Tuning an antibody against a flatworm E3 ubiquitin transferase

The starting design is an antibody Fv that sits with both chains against a RING-type E3 ubiquitin transferase from Platyhelminthes. Every structure and outcome here is a computed prediction, untested by experiment.

Target: MTAEQVSAIEDAMGFDDAPEDFCDPIMGEIMEDPVRLPTSNKILDRKTIYRHLLSDPKDPFNRQPLEMSMVIPETELKEKIQAWITAKRAERSQGGEPSTSQSK

Starting design: VH: EVQLVESGAEVKKPGSSVKVSCMASGGSISDYGFSWVRQAPGQGLEWMGGILPILGLTNYAQKFQGRVTITADASTSTVYMELSSLRSEDTAVYYCARGRRILSGDSITFVMDVWGQGTTVTVSS VL: QSALTQPASLSGSPGQSITISCSGSSSSRVGRRPVSWYQQHPGKAPKLIIYDNSKRASGVSDRLSGSKSGTTASLTISGLQAEDEADYYCSSWFGGIRHVFGGGTKLTVL

This is the structural model for those sequences.
């Protein structure tokens, strides 16, 4: 992932601003490559579950046996996340108006 | 039984960096999250960021993004926090805390159940 | 704002019960999450006392109890004693590892 991609994701991740279902439930970052675990039906980032399974070959939510080959790409969610990031980047590139009133 | 032992106090000049260590004595850092939390004099607790050492993945509070780096070395059971471009308002006690993994409803979170003694970092000219 | 709001200070007499509130904003996702409570005596590190809204950490007196209703969590200390004089912080989480603290409440026992 390029430095520009990382920066754009971090810029879009204002932690009150991101939809909860766009964020990795363990690490809290906006997901780059969301995958679904068929064992628990939970969605998290591929990098998170990949690294978990290297250490513990079980679903982190219900401890059922799980292999990396079993995870299911969440293509529609990935597209929704990317569209949201792109919109947030466009908003900030205009010198985006700060959140007013209740932001604070 | 588990103790988190932090490195000693530091006096730093503005513009420099500091790296604080946090060694977990009496146990592996696997299965735990680790957080860095600071407290300026007379102020409250402020979460800076955290790491899951076995994953090698981090999350940083937006305020510190770009200035803080958290790392872990499993072979020495040690977690590190480096804060760069120091300013006087970075004068604070820096705590490391071990996050015990819990399942809360359908989510996983980490409750900070063991804390280091704190490392005082003073930034002055 | 994802801030958790606590009263800055409270006081009570020995033997009384007191309740410390921790309110999340209705617009904050952190406000809807379970809350933990930490106790900090002067010069000491924080200590976990309550987690997951109401579960006591190991070794914590049953005089301390927690609850949550809507976006407001409460820490209740019954039978107030001098040793309860401390700063109390609520905390919640966003995305698992990511945490936020309330501003803290200084509890004085008179």
């Amino acid at each position: 992932m390029t430095a520009e991609q990382v920066s754009a994701i971090e810029d879009a991740m204002g932690f009150d601003d991101a939809p909860e279902d766009f964020c990795d439930p363990i690490m809290g970052e906006i997901m780059e490559d969301p995958v679904r675990l068929p064992t628990s039906n939970k969605i998290l980032d591929r990098k998170t579950i990949y690294r978990h399974l290297l250490s513990d070959p079980k679903d982190p939510f219900n401890r059922q046996p799980l292999e990396m080959s079993m995870v299911i790409p969440e293509t529609e969610l990935k597209e929704k996340i990317q569209a949201w990031i792109t919109a947030k980047r466009a908003e900030r590139s205009q010198g985006g108006e700060p959140s007013t009133s209740q932001s604070k | 039984e588990v103790q988190l032992v932090e490195s000693g106090a530091e006096v730093k000049k503005p513009g420099s960096s500091v790296k604080v260590s946090c060694m977990a004595s009496g146990g592996s850092i696997s299965d735990y999250g680790f957080s860095w939390v600071r407290q300026a004099p007379g102020q409250g607790l402020e979460w800076m960021g955290g790491i899951l050492p076995i994953l090698g993945l981090t999350n940083y509070a937006q305020k510190f993004q770009g200035r803080v780096t958290i790392t872990a070395d499993a072979s020495t059971s040690t977690v590190y926090m480096e804060l760069s471009s120091l300013r006087s308002e970075d004068t604070a006690v820096y705590y490391c805390a071990r996050g015990r993994r819990i399942l809360s409803g359908d989510s996983i979170t980490f409750v900070m159940d063991v804390w280091g003694q704190g490392t005082t970092v003073t930034v002055s000219s | 704002q994802s801030a958790l709001t606590q009263p800055a200070s409270l006081s009570g007499s020995p033997g009384q019960s007191i309740t410390i509130s921790c309110s999340g904003s209705s617009s904050s996702r952190v406000g809807r999450r379970p809350v933990s409570w930490y106790q900090q005596h002067p010069g000491k590190a924080p200590k976990l006392i309550i987690y997951d809204n109401s579960k006591r950490a190991s070794g914590v007196s049953d005089r301390l109890s927690g609850s949550k209703s809507g976006t407001t969590a409460s820490l209740t200390i019954s039978g107030l004693q001098a040793e309860d004089e401390a700063d109390y912080y609520c905390s919640s989480w966003f995305g698992g590892i990511r945490h936020v603290f309330g501003g803290g409440t200084k509890l004085t026992v008179l």

H: and L: mark the antibody's heavy and light chains, each numbered sequentially, and unprefixed residues belong to the target. CDR-H2 lies against M27 and the helix bearing R51, H52 and S55. In CDR-H3, H:I108 nestles against I26, P60 and F61, while H:D106 pairs with K42. CDR-L3 hydrogen bonds to the backbone from I26 to G28, and CDR-L1 arginines meet A18 and E20. This is our first baseline.

Problem: What does H:D106E/L:R29Y do?

Solution: Predicted affinity decreases, and no reliable pose emerges. Glutamate may overreach the K42 salt bridge, while tyrosine removes a positive charge beside acidic E20.

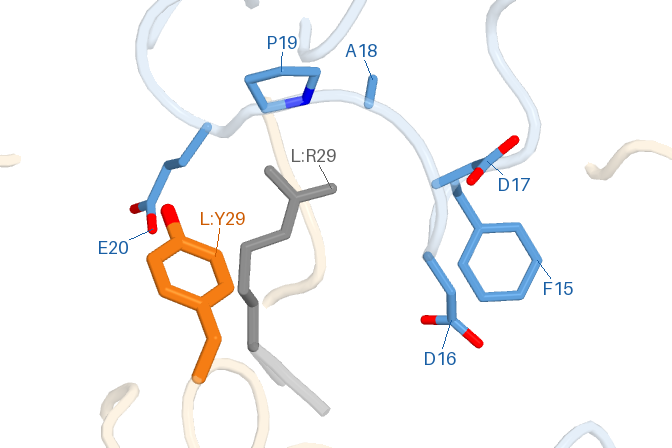
L:R29Y near A18 and E20, overlaid on the baseline pose, with the old side chain gray, the new one orange and target residues blue. Only one of the repeated predictions is pictured each time, with dashes for its possible hydrogen bonds; some don't hold up in repeat predictions, and the text doesn't count them.

Problem: How does H:G56L/L57A fare?

Solution: Predicted affinity holds about level, so the baseline stays. Both positions largely let go of R51, but alanine still meets M27. New backbone hydrogen bonds, from H:I54 to S55 and H:I108 to P25, may compensate.

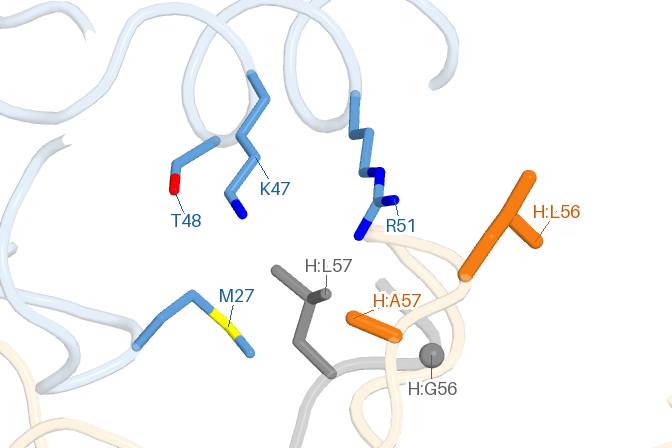
H:G56L/L57A beside M27 and R51.

Problem: What about H:L57F/R101W with L:S28N?

Solution: There is little change in predicted affinity, and the baseline stands. The pose shifts, with phenylalanine keeping M27 but losing R51, and L:N28 reaching V6. Tryptophan trades a hydrogen bond to the P60 backbone for nonpolar contact with P25, I26 and F61.

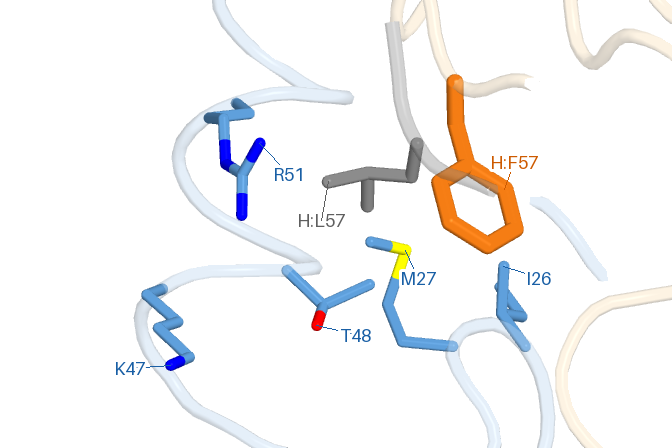
H:L57F beside M27 and R51.

Problem: What follows from H:L103I with L:R29P/R98L?

Solution: Predicted affinity decreases, leaving the pose uncertain. H:L103 only grazed F61 and L:R98 had no lasting contact, so suspicion falls on proline, which cannot replace the hydrogen bond from L:R29 to the A18 backbone.

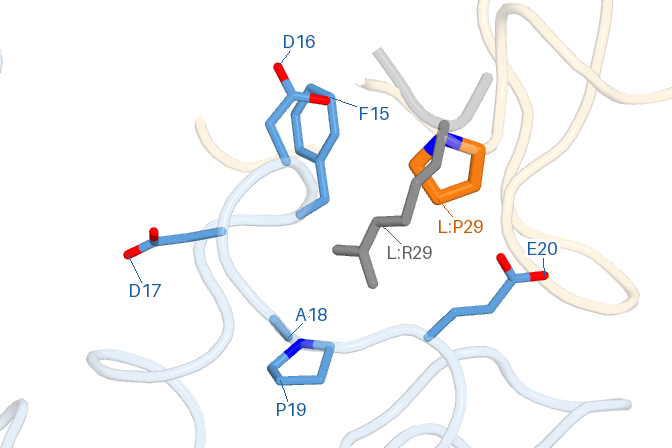
L:R29P near A18 and E20, overlaid on the baseline pose.

Problem: What happens with H:N59Y/R101S/D106Q and L:G95L?

Solution: Predicted affinity decreases, with no dependable pose. The old residues hydrogen bonded to the backbone of M27, G28 and P60 and paired with K42. With all these sites altered together, no single cause stands out.

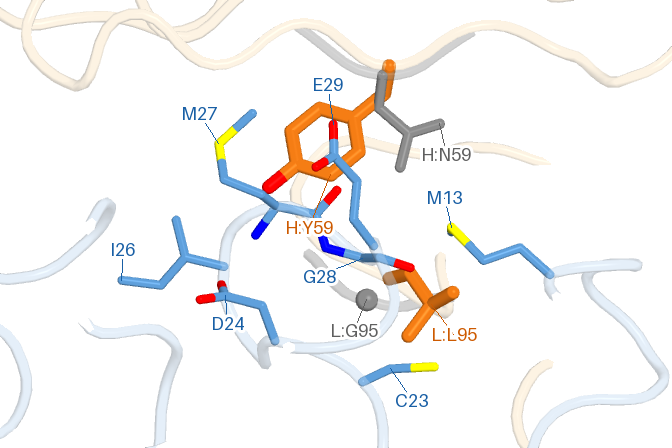
H:N59Y and L:G95L around M27 and G28, overlaid on the baseline pose.

Problem: How about H:L55I/L57K/D106E with L:G96S?

Solution: The mutations decrease predicted affinity, and the pose is unresolved. Lysine puts a positive charge where leucine lay against M27 and R51, possibly repelling the latter. Isoleucine's early branch may also fit poorly at R51 and H52.

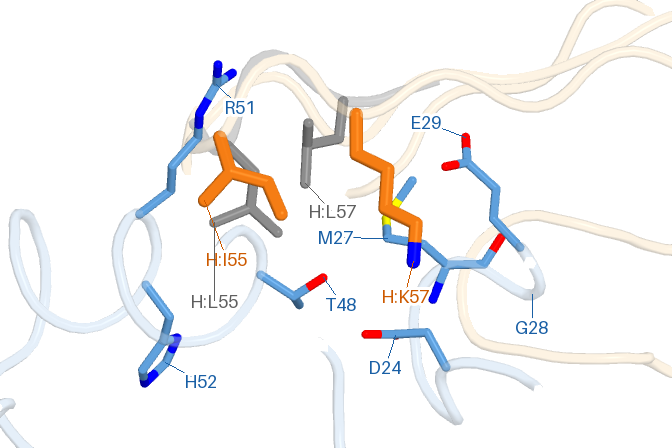
H:L55I/L57K near M27, R51 and H52, overlaid on the baseline pose.

Problem: What does H:L103V/L:G95H do?

Solution: Predicted affinity increases, making this the baseline. In a shifted pose, valine rests on the F61 ring that leucine only brushed. Histidine leans on G28, replacing glycine's backbone bonds to M27 and G28. Closer nonpolar contact may explain the gain, though neither mutation is tested alone.

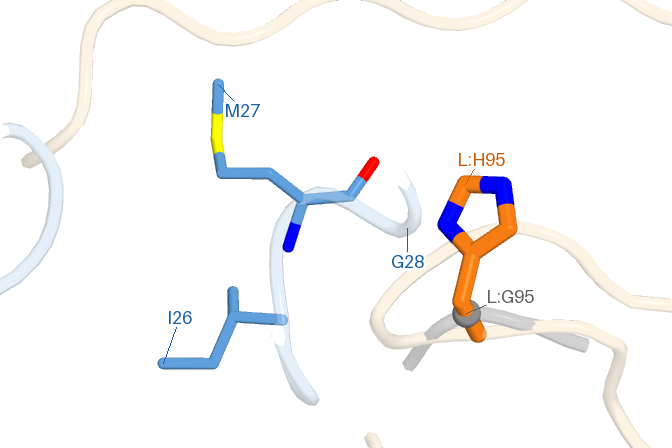
L:G95H beside M27 and G28, with the old binder overlaid on the new pose.

Problem: How does H:I54T/L55G/R101S/G105Q fare?

Solution: Predicted affinity decreases sharply, and no trustworthy pose remains. H:I54 and H:L55 covered S55, R51 and H52. Polar threonine and glycine, which has no side chain, probably leave that helix poorly covered.

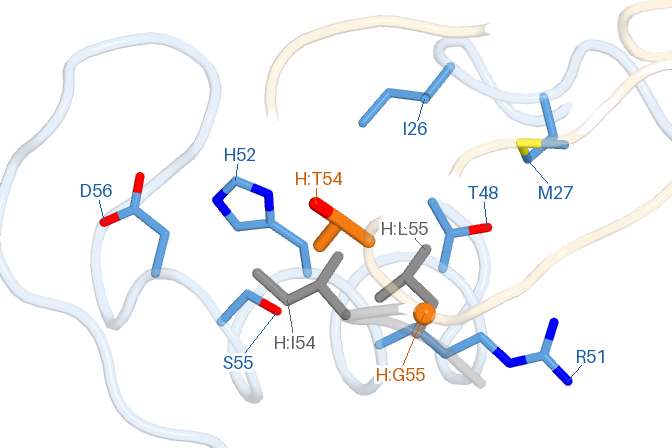
H:I54T/L55G by R51, H52 and S55.

Problem: What about H:I108V/L:F94L?

Solution: A large decrease in predicted affinity follows, with no settled pose. Valine is a carbon shorter than the isoleucine that met I26, P60 and F61, while L:F94 had no regular target contact. The contacts alone hardly explain so large a loss.

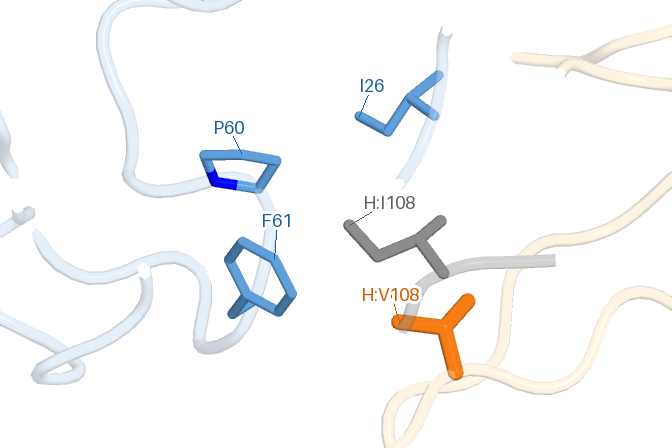
H:I108V against I26, P60 and F61, overlaid on the baseline pose.

Problem: What comes of H:L57V with L:F94L/H95G?

Solution: Predicted affinity increases, and all three carry forward. Valine keeps the M27 contact, while L:L94 and the restored glycine touch that loop only lightly. The benefit may be indirect, as H:I54 gains a hydrogen bond to S55, L:R29 moves to the G28 backbone and L:R32 takes over at A18.

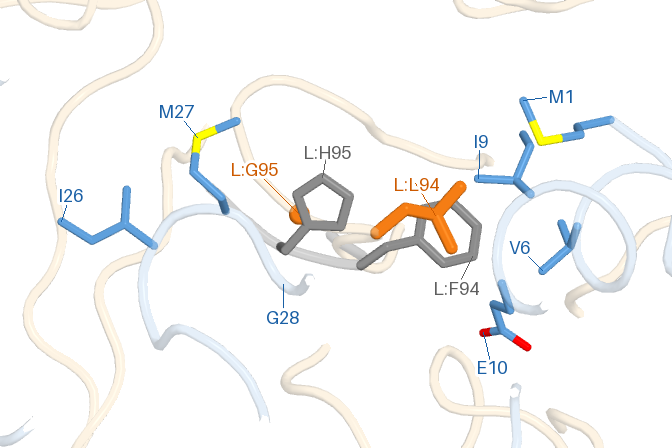
L:F94L/H95G near I26, M27 and G28.

Problem: What happens with H:L55A/G105L and L:R32L/V100P?

Solution: Predicted affinity decreases steeply, without a credible pose. Alanine offers R51 and H52 much less surface than leucine did. L:R32L also removes the side chain that bonded to A18 and paired with E20, so both sites may suffer.

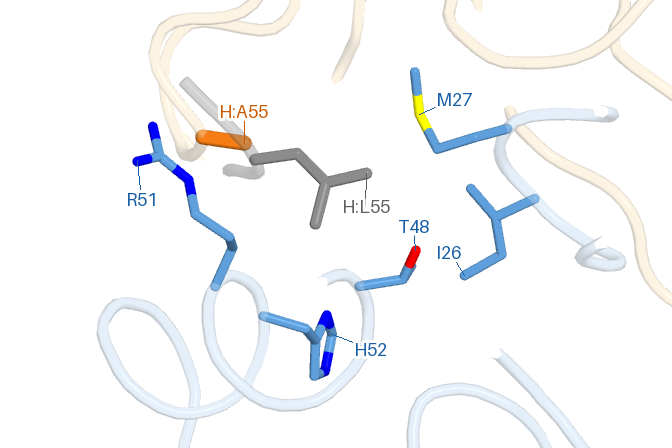
H:L55A near R51 and H52, overlaid on the baseline pose.

Problem: How about H:D106S/I108V?

Solution: The pair greatly decreases predicted affinity and leaves the pose in doubt. Serine cannot keep the K42 salt bridge, and valine trims the side chain against I26, P60 and F61. Together they may loosen CDR-H3.

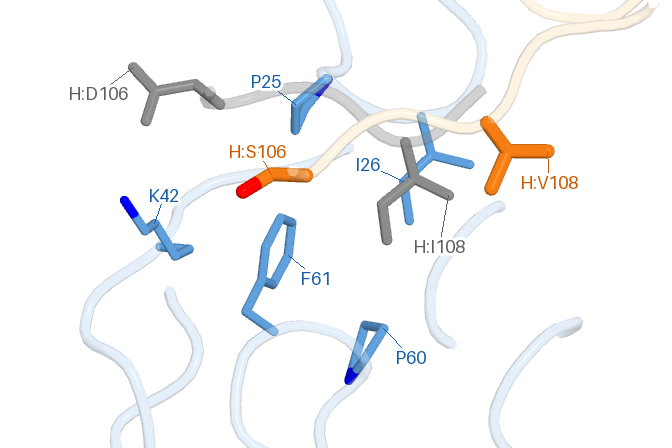
H:D106S/I108V near K42, P60 and F61.

Problem: What does H:S30N/R101L with L:A57P/W93F do?

Solution: Predicted affinity increases, and the set joins the baseline. H:R101 bonded to the P60 backbone but sat near the like-charged R63. Leucine removes that charge and settles on F61, a plausible source of the gain. L:F93 touches I26 more lightly than tryptophan did, and the other two mutated residues make no lasting contact. At K42, a backbone hydrogen bond from H:G105 replaces the H:D106 salt bridge.

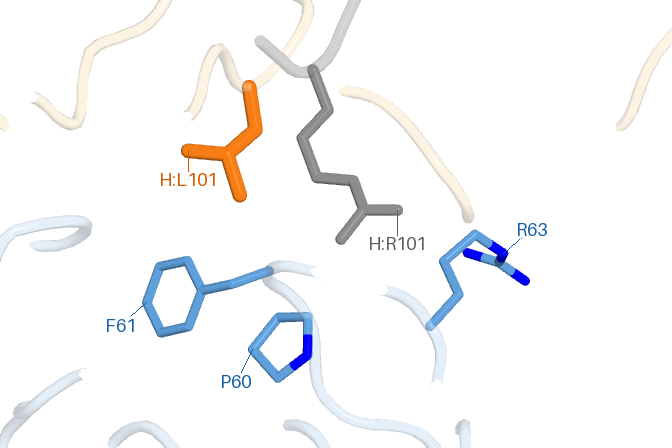
H:R101L beside P60, F61 and R63.

Problem: How does H:L55F/V57L/V103L with L:G96I fare?

Solution: Predicted affinity decreases markedly, and the pose shifts. Phenylalanine keeps H52 but loses R51, which H:L57 picks up, and H:L103 still meets F61. L:I96 retains glycine's backbone bond to I26 but loses the one to M27. The extra bulk may disturb a close fit.

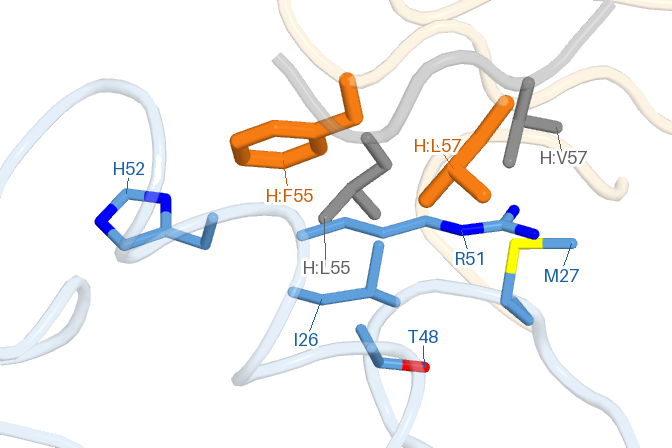
H:L55F/V57L near M27, R51 and H52.

Problem: What follows from H:L55F/L101Y with L:R29E/R33K?

Solution: The decrease in predicted affinity is large, and no clear pose forms. Both arginines made salt bridges with E20, and L:R29 also lay against E10 and D16. Glutamate is probably repelled there, though the new aromatic rings near H52 and F61 could contribute.

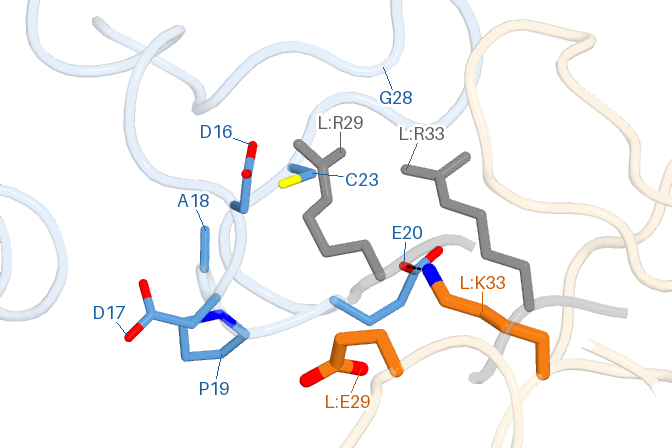
L:R29E/R33K near D16 and E20, overlaid on the baseline pose.

Problem: What about H:G99A/I108V with L:H99F?

Solution: Predicted affinity is essentially unchanged, and the baseline is kept. Valine preserves the contacts with P25, K42 and F61, while the other positions make little or no contact. Isoleucine now sits differently than in the earlier H:I108V trials, which may be why shortening it is tolerated.

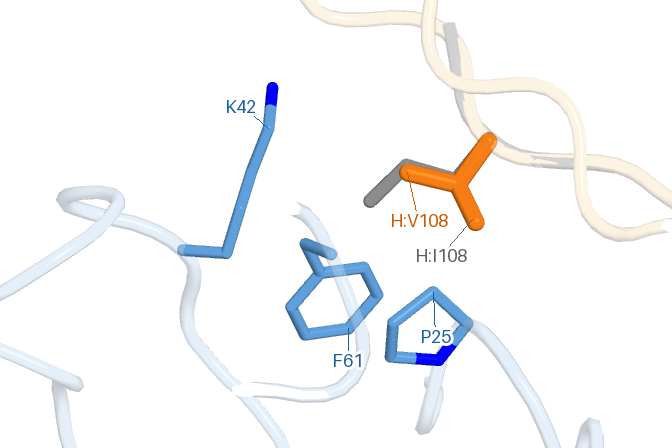
H:I108V against P25, K42 and F61.

Problem: What comes of H:L52F/V57L/L101R?

Solution: Predicted affinity decreases heavily. H:F52 only skims I26, as leucine did, and H:L57 keeps M27. Arginine gives up F61 and again approaches R63, suggesting lost packing and added repulsion. The H:D106 salt bridge with K42 returns without rescuing the design.

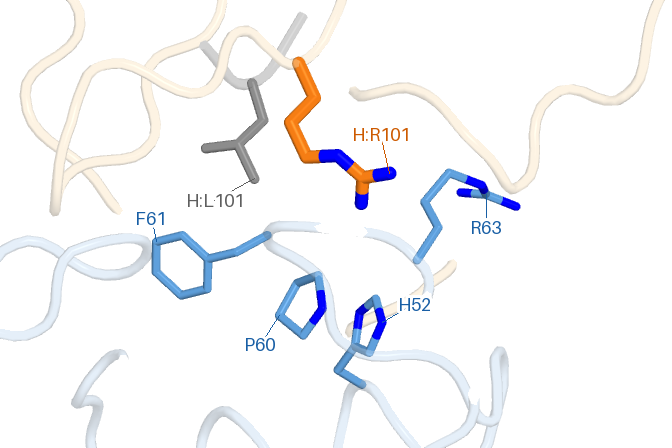
H:L101R near F61 and R63.

The best design overall comes from the H:S30N/R101L with L:A57P/W93F trial, and also carries H:L57V/L103V and L:F94L. Its predicted affinity increases greatly over the start, and its interface is modelled with confidence.

Final design: VH: EVQLVESGAEVKKPGSSVKVSCMASGGSINDYGFSWVRQAPGQGLEWMGGILPILGVTNYAQKFQGRVTITADASTSTVYMELSSLRSEDTAVYYCARGRLIVSGDSITFVMDVWGQGTTVTVSS VL: QSALTQPASLSGSPGQSITISCSGSSSSRVGRRPVSWYQQHPGKAPKLIIYDNSKRPSGVSDRLSGSKSGTTASLTISGLQAEDEADYYCSSFLGGIRHVFGGGTKLTVL

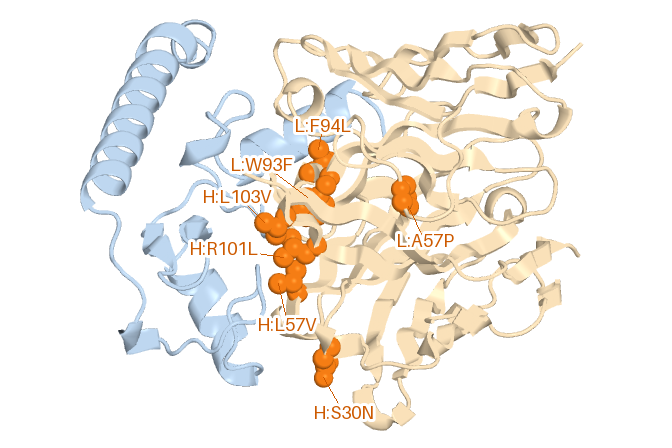
The final complex, with the target pale blue, the binder pale orange and side chains that differ from the start as orange spheres.

So what does this target want? Mutations always came in groups, so each preference is an inference. The predictions favor aliphatic side chains around F61, with leucine at H:101, valine at H:103 and isoleucine or, in the final setting, valine at H:108. A positive charge near R63 looks best avoided, and the K42 salt bridge appears dispensable.

Along the R51 helix, they favor keeping H:I54 and especially H:L55, since every variant replacing that leucine lost predicted affinity. M27 takes a nonpolar partner at H:57, where several sizes are tolerated and the best design has valine.

On the light chain, they favor L:R29 and L:R33 facing the acidic surface around E20, and L:G96 bonding to the backbone of I26 and M27. Avoid removing or reversing the charge at L:29, or adding bulk at L:96.